# Fitting a nanobody to an exposed strand of a peptidase

An exposed β-strand poses a mixed chemical problem. Its backbone offers hydrogen bonds, but a partner that takes them must also accommodate the greasy, polar and charged side chains nearby. Here the target is a peptidase, possibly a single domain of it, with such a strand set among helices, and the binder is a nanobody.

Target sequence: MTHYRVLFERYDWDIEVCIIVENPNVQYILSRLKDLGCPDDVLHRAASRIENYENSGFTFTNQEEHKSIIVINRPDSAEEFIDTYNHEKNHVEMHICKEFGIDPYSEKAAYLSG

Starting nanobody: QVQLVESGGGVVQAGGSLRLSCAASGSDVSGHRMAWYRQAPGNVRRLVAAISPDGSSTNYEDSVRGRFTISRDNAENTVSLQMNSLKPEDTAIYYCNVLFTEGGGDSFRLSWGQGTQVTVSS

A model of the two together, with the target as the first chain:
Amino acid sequence: MTHYRVLFERYDWDIEVCIIVENPNVQYILSRLKDLGCPDDVLHRAASRIENYENSGFTFTNQEEHKSIIVINRPDSAEEFIDTYNHEKNHVEMHICKEFGIDPYSEKAAYLSG
Amino acid sequence: QVQLVESGGGVVQAGGSLRLSCAASGSDVSGHRMAWYRQAPGNVRRLVAAISPDGSSTNYEDSVRGRFTISRDNAENTVSLQMNSLKPEDTAIYYCNVLFTEGGGDSFRLSWGQGTQVTVSS
């Protein structure tokens, strides 16, 4: 498993991207979600999703802390990785828009997407 | 942007009752999990009670089970916590939150209120 951070400096938004290639490190991901305040029932669903659904992703955001986690689970190819990453990144961008009252069709939102 | 405003906190004697309310504006919170947490001085925020989107399922911390009741009114966009038989150890800042589940179940967004103080005197 590989993980790294992306900081959107304009909005002080910290994004942790966790990439599972072969062997999921479910305990690491669950600990990171718990640190962000993820409820136990959602932790259980996240564990099940990671174990049972290849080529998948999900996003969790704590809006108070301006922190998000993106999980990309066992992509079959670079193309599948890019598609999943862009899908989950779009969720984070929408969460930032909601936090700061940004119209998702504005030029500010286009900057986030670009 | 959802805004969650807690109210109903205050000072009460041990054995007394309080009712907390959390009003949501800016987003419809029906269809989403809501909860009350509390934070005593020097401690982390801890779950007190949670309620399912339709109100049909509830969960309580062991120390409040039988004394506290979480409820929601989706038409009024609110969640409430009835607190009976209050004890000094219930003294804390009480926060409500909502967990938005979006994107067909692959997107989660946790939003918090600002908190309301509850002080239980002995």

All structures and binding outcomes here come from computer predictions of the complex, and none was measured. Residues are numbered sequentially along each chain, not by an antibody scheme. Each variant is compared with the reference, meaning the best design so far.

## The CDR1 contact and the CDR3 strand

Q: Binder Arg33, in CDR1, rests against target Pro39 and forms a salt bridge with target Asp41. What does R33T do?

A: Predicted affinity is lower. Thr33 makes no lasting contact with the target, although binder Leu99 gains packing against target Val42. A short, neutral side chain probably cannot replace arginine's reach and charge.

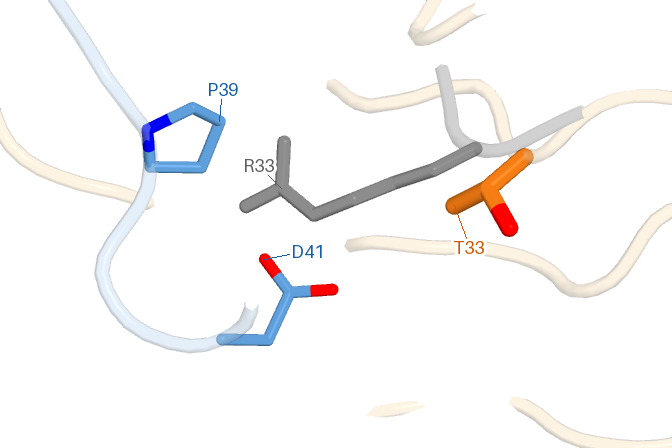
R33T is shown near target Pro39 and Asp41, with the old side chain gray, the new one orange and target residues blue. Only one of the repeated predictions is pictured each time, with dashes for its possible hydrogen bonds; the discussion ignores those that don't recur across predictions.

Q: Binder Phe108, in CDR3, lies against target Val42 and Phe60, while its backbone pairs with target Thr59 and Thr61. How does F108G fare?

A: It comes out far behind in the prediction, with no reliable bound arrangement. Glycine removes the ring and loosens the backbone, which may undermine both packing and strand pairing.

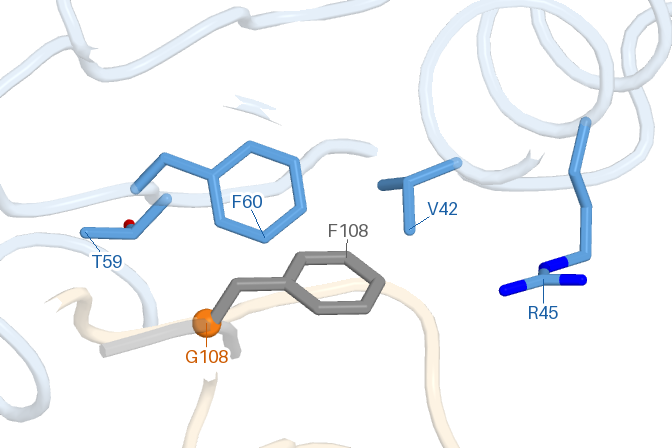
F108G is shown with target Val42, Arg45, Thr59 and Phe60.

Q: R33P puts proline in place of the binder arginine that meets target Pro39 and Asp41. What follows?

A: The variant falls behind the reference in the prediction. Pro33 has no stable partner, and binder Arg109 and Ser111 lose their hydrogen bonds to target Gln63. The missing salt bridge is again a likely cost.

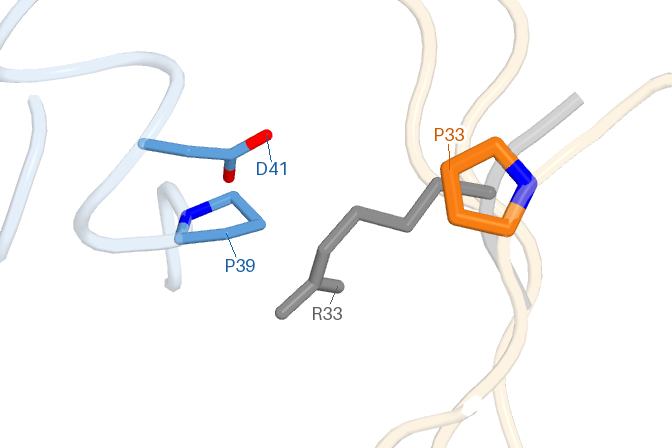
R33P appears beside target Pro39 and Asp41.

Q: Binder Leu99, in CDR3, touches target Pro39. Does L99I change anything?

A: Predicted affinity is about the same, and the reference stays. Ile99 still touches Pro39, suggesting that a similarly sized aliphatic group serves equally well. Elsewhere, gains and losses may cancel: binder Gln1 gains a hydrogen bond to target Gln63, for example, while binder Arg45 loses its salt bridge to target Glu64.

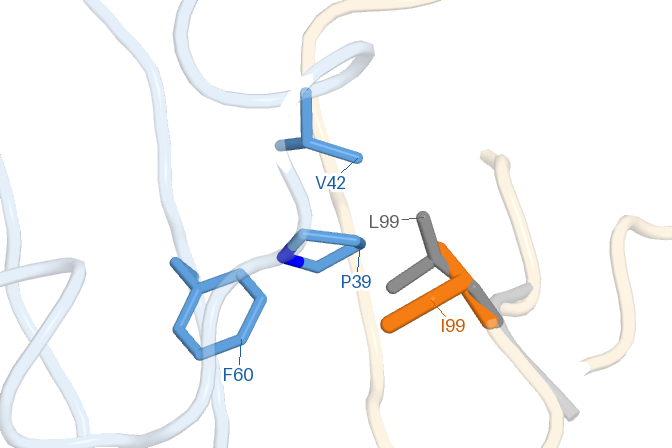
L99I is drawn with target Pro39, Val42 and Phe60.

## The polar side of the strand

Q: Binder Arg109 hydrogen-bonds to target Gln63 and lies along target Gln63, His95 and Lys98, close to the lysine's positive charge. What is the effect of R109H?

A: Predicted affinity is much lower. His109 contacts target Thr61, Gln63 and His95, but no longer reaches Lys98 or hydrogen-bonds to Gln63. Binder Ser111 also loses its bond to Gln63. A short, rigid ring seems a poor substitute for a long, flexible chain.

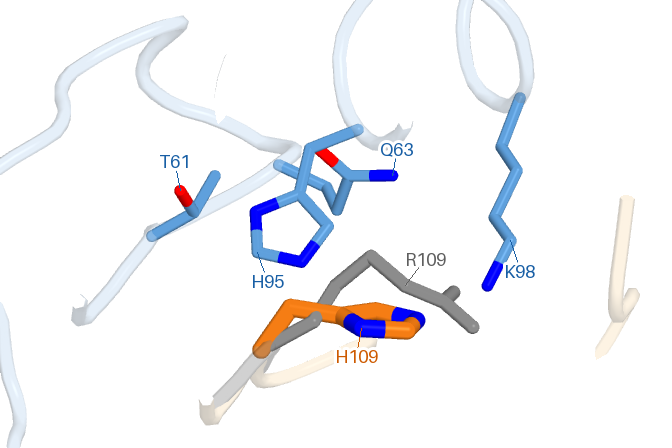
R109H is shown among target Thr61, Gln63, His95 and Lys98.

Q: R109T replaces the same arginine, which spans target Gln63, His95 and Lys98, with a small polar residue. How does it compare?

A: It comes out behind in the prediction. Thr109 touches Gln63 and hydrogen-bonds to His95, while binder Asp106 shifts its contacts from target Phe58 and His87 to target Arg49 and Asn55. Threonine also stops short of Lys98, so length may matter here.

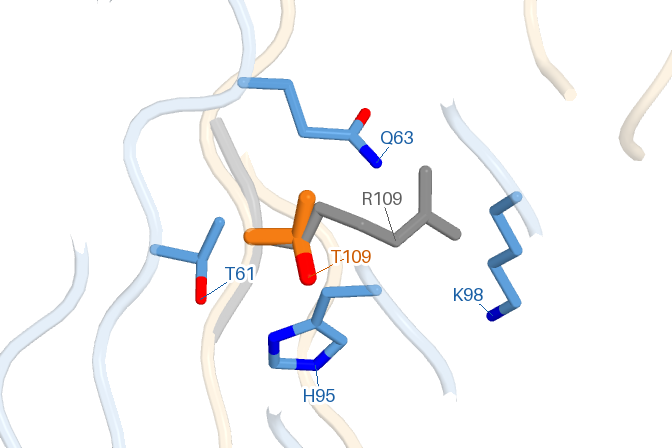
R109T appears with target Thr61, Gln63, His95 and Lys98.

Q: Binder Asp106 touches target Phe58, pairs its backbone with target Thr59 and hydrogen-bonds to target His87 and His91, near the target's negative Glu88. What happens with D106L?

A: The substitution lowers predicted affinity. Leu106 keeps the backbone pairing and leans on target Arg49, but cannot hydrogen-bond to the histidines. Losing the carboxylate's polar contacts apparently outweighs any relief from repulsion.

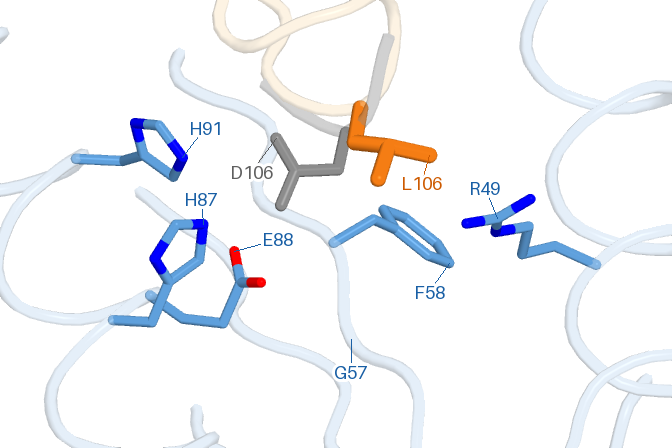
D106L is shown with target Arg49, Phe58, His87, Glu88 and His91.

Q: Binder Gly103 only grazes target His91. What does adding a side chain through G103D do?

A: The prediction is essentially level, so the substitution is not kept. Asp103 rests against His91 and hydrogen-bonds to it and to target His87, while binder Asp106 loses its bond to His91. The aspartates may simply be competing for the same partner.

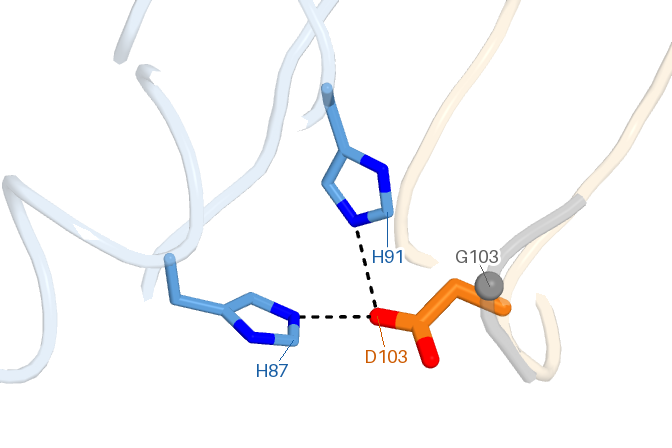
G103D is drawn beside target His87 and His91.

## The hydrophobic patch and its borders

Q: The ring of binder Phe108 covers target Val42 and Phe60. How does F108Q compare with the reference?

A: Predicted affinity is lower. Gln108 keeps the backbone pairing with target Thr59 and Thr61 and still meets Phe60, but loses Val42. A new hydrogen bond from the backbone of binder Gly105 to target Arg49 does not compensate. A polar amide probably covers this greasy surface less well than a ring.

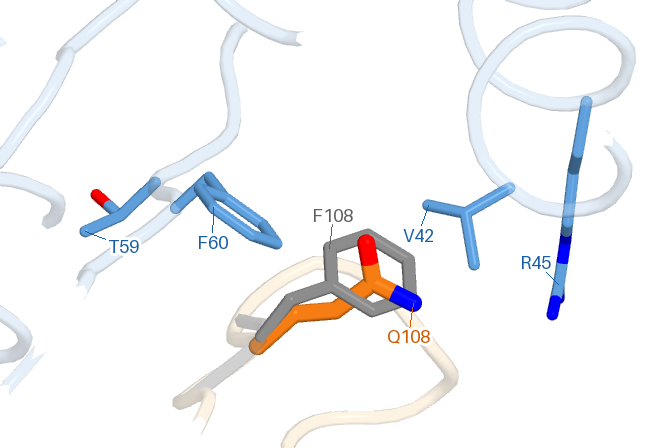
F108Q appears with target Val42, Arg45, Thr59 and Phe60.

Q: R33L offers a hydrophobic side chain where binder Arg33 contacts target Pro39 and Asp41. What is the result?

A: This variant lands far behind in the prediction and cannot be placed on the target with confidence. Like threonine and proline, leucine cannot form the salt bridge, though the contacts do not explain why it costs more than they do.

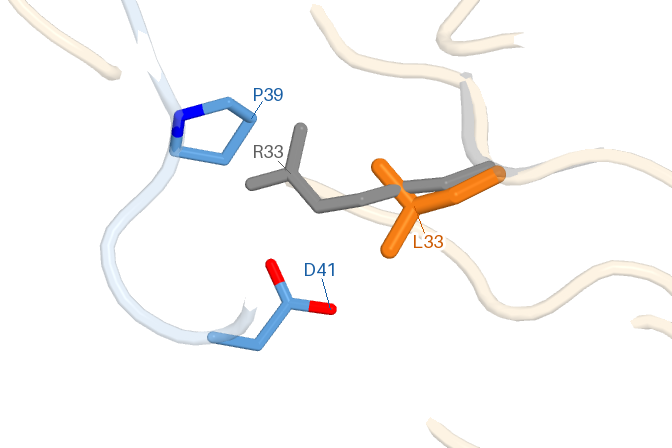
R33L is shown near target Pro39 and Asp41.

Q: F108Y adds a hydroxyl to the binder ring that sits on target Val42 and Phe60. How does it fare?

A: Predicted affinity is higher, and F108Y is carried into the new reference. Tyr108 keeps the same packing and the backbone pairing with target Thr59 and Thr61. Retaining the ring probably preserves the fit, but no new contact accounts for the gain.

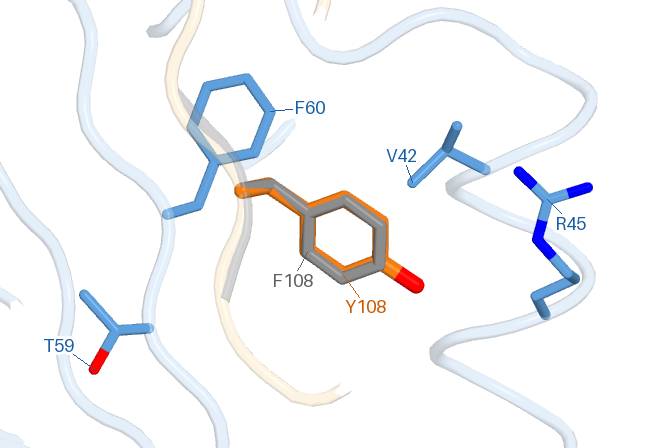
F108Y is drawn with target Val42, Arg45, Thr59 and Phe60.

Q: Binder Asp106 still meets target Phe58 and Thr59 and hydrogen-bonds to target His87 and His91. What does D106V do?

A: It trails the reference in the prediction. Val106 retains the Phe58 contact and the backbone bond to Thr59, but the histidine bonds disappear. As with leucine, nonpolar packing seems unable to replace the carboxylate.

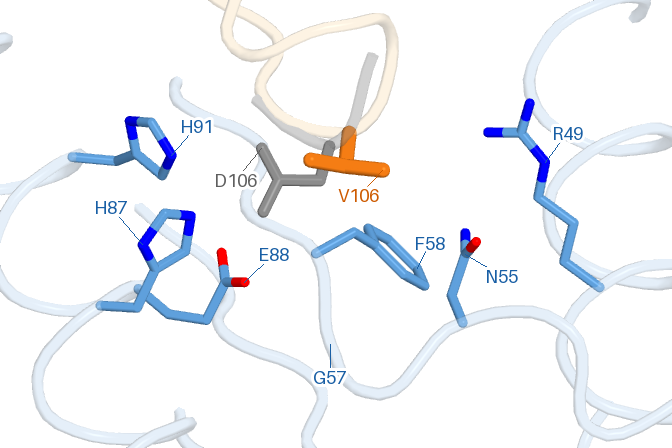
D106V appears among target Arg49, Phe58, His87, Glu88 and His91.

Q: Binder Tyr108 lies on target Val42 and Phe60 and pairs with the target strand. What comes of Y108T?

A: Predicted affinity is far lower, and no dependable model of the complex emerges. Threonine has a hydroxyl and generally suits β-strands, so the missing aromatic surface is the likely problem.

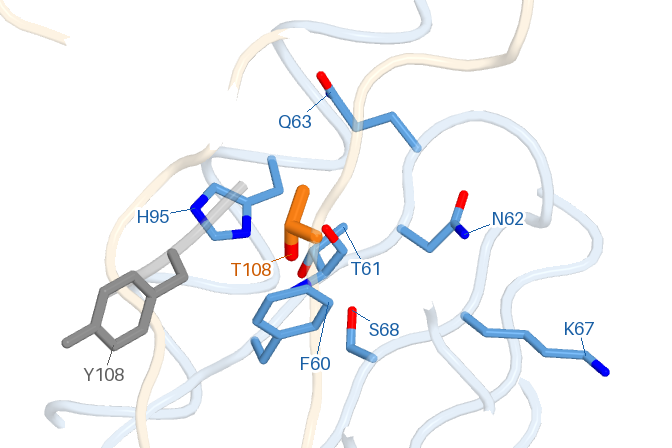
Y108T, laid onto the earlier design's pose, is shown with target Phe60, Thr61, Asn62, Gln63 and His95.

## Where the strand meets the helices

Q: Binder Arg109 hydrogen-bonds to target Gln63 and stretches past target His95 to the like-charged Lys98. How does R109M compare?

A: It comes out ahead in the prediction, and R109M joins F108Y in the reference. Met109 lies against target Thr61, Gln63, His95 and Lys98. Unlike histidine and threonine, methionine keeps the reach to Lys98, and it probably benefits from shedding arginine's charge. Other contacts shift too: binder Val2 and Ser27 engage Lys98 in place of binder Gln1, and binder Glu102 loses its hydrogen bond to His95.

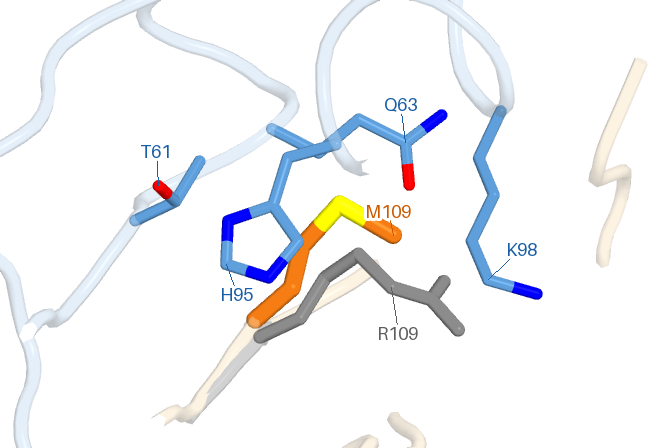
R109M is shown with target Thr61, Gln63, His95 and Lys98.

Q: In this reference, binder Tyr108 touches target Val42, Phe58 and Phe60 and pairs with target Thr59 and Thr61. What does Y108P do?

A: The prediction puts it far behind. Pro108 keeps Phe58, Phe60 and the bond to Thr61, but loses Val42 and the bond to Thr59. Binder Val2 also loses its backbone bond to target Lys98. Proline has neither a backbone NH nor an aromatic ring, so it likely harms pairing and packing together.

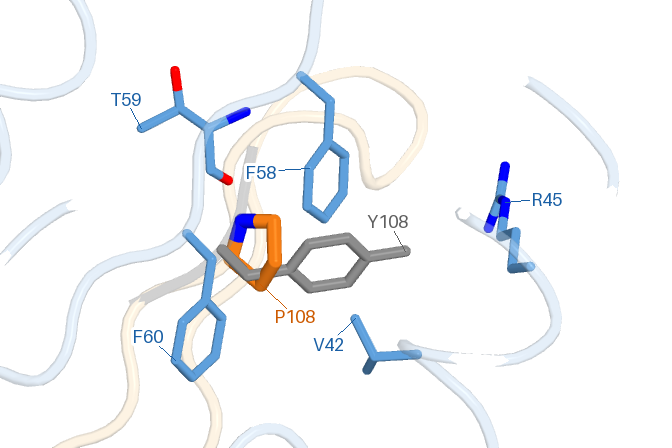
Y108P is drawn with target Val42, Arg45, Phe58, Thr59 and Phe60.

Q: L99Y introduces an aromatic ring where binder Leu99 touches target Pro39. What happens?

A: Predicted affinity is much lower, and the nanobody finds no convincing position on the target. Since isoleucine is tolerated, tyrosine may be too bulky or too polar for this spot.

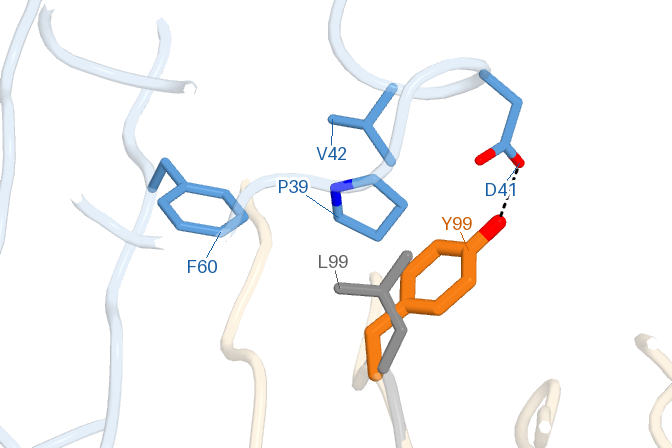
L99Y appears beside target Pro39, Asp41, Val42 and Phe60.

Q: Binder Leu110 nestles against target Gly37 and Phe60, with backbone bonds to target Thr61 and Gln63. How does L110Q fare?

A: The variant comes out behind in the prediction. Gln110 keeps the backbone bonds and the Phe60 contact, but trades Gly37 for target Pro39. Placing an amide on this nonpolar surface probably strips away its water without supplying a replacement partner.

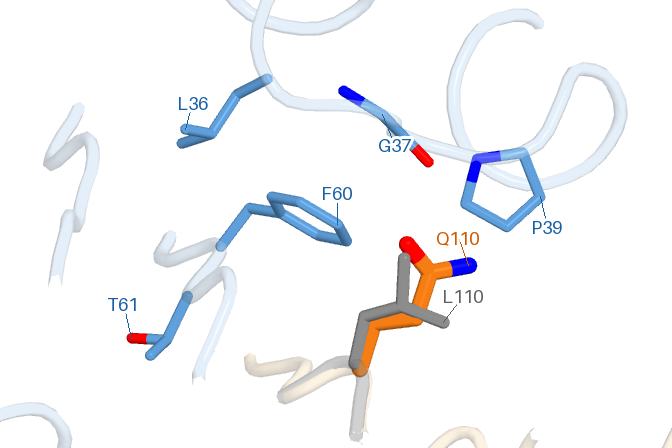
L110Q is shown with target Leu36, Gly37, Pro39, Phe60 and Thr61.

## The charged ends of the strand

Q: In the current reference, binder Asp106 forms a salt bridge with target Arg49, a hydrogen bond with target Asn55 and a backbone bond with target Thr59. What does D106E do?

A: Predicted affinity hardly moves, and Asp106 stays. Glu106 keeps the backbone bond but exchanges Arg49 and Asn55 for a hydrogen bond to target His87, near the target's like-charged Glu88. Binder Ser107 loses a hydrogen bond to target His91. This region appears to offer alternative partners for a carboxylate of either length.

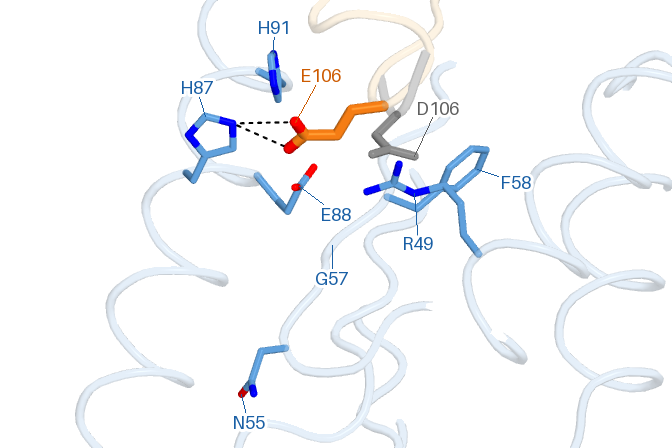
D106E is drawn with target Arg49, Asn55, His87, Glu88 and His91.

Q: Binder Ser111 touches target Gln63 and hydrogen-bonds to it. What is the effect of S111D?

A: Predicted affinity is higher, and the variant becomes the reference. Asp111 still touches Gln63, but loses the hydrogen bond and sits near the target's negative Glu99. Binder Leu99 gains packing against target Val42 and Phe60, while binder Val2 and Ser27 release target Lys98. The local contacts do not explain the gain, although closer seating on the hydrophobic patch may contribute.

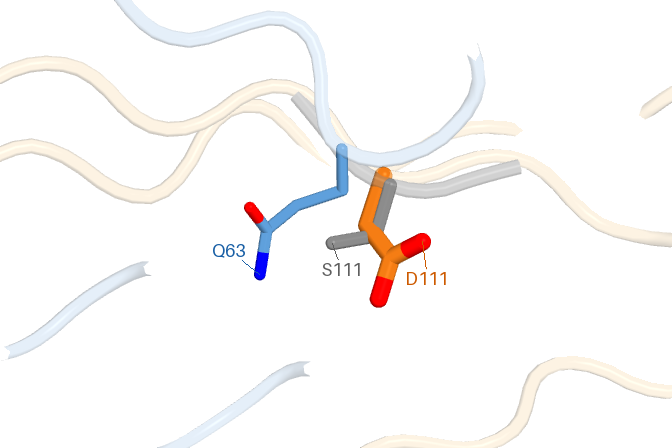
S111D is shown beside target Gln63.

## The interface as a whole

The best design overall carries F108Y, R109M and S111D. It comes out far ahead of the starting nanobody in the prediction, and its interface is modelled with confidence.

Final sequence: QVQLVESGGGVVQAGGSLRLSCAASGSDVSGHRMAWYRQAPGNVRRLVAAISPDGSSTNYEDSVRGRFTISRDNAENTVSLQMNSLKPEDTAIYYCNVLFTEGGGDSYMLDWGQGTQVTVSS

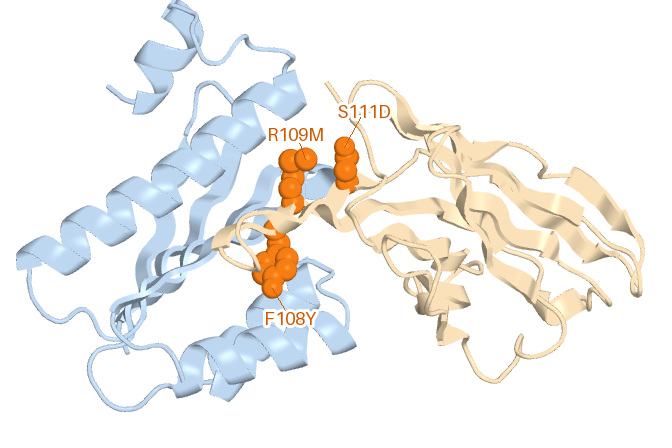
The final complex is shown with the target pale blue, the binder pale orange and the side chains that differ from the start as orange spheres.

The predictions favor a binder whose CDR3 runs along the target strand, with the backbone at binder positions 106, 108 and 110 bonding to target Thr59, Thr61 and Gln63. On the hydrophobic side, they favor an aromatic ring at binder position 108 over target Val42 and Phe60, with tyrosine the best of those tried. Leucine suits binder position 110, and leucine or isoleucine suits position 99.

Around this core, the predictions favor binder Arg33 opposite target Asp41, an acidic side chain at binder position 106, and a long, flexible, neutral one at 109 that reaches target Lys98. Aspartate is preferred to serine at binder position 111, for uncertain reasons. Binder Ser107 meets target His91 and His95, and binder framework residues Arg45 and Trp112 meet target Glu64, but no variant tests these positions.

The substitutions to avoid, going by predicted affinity, are those that remove the binder's arginine at 33 or its aromatic ring at 108, shorten the side chain at 109, or put a hydrophobic residue at 106, a bulky ring at 99 or a polar amide at 110.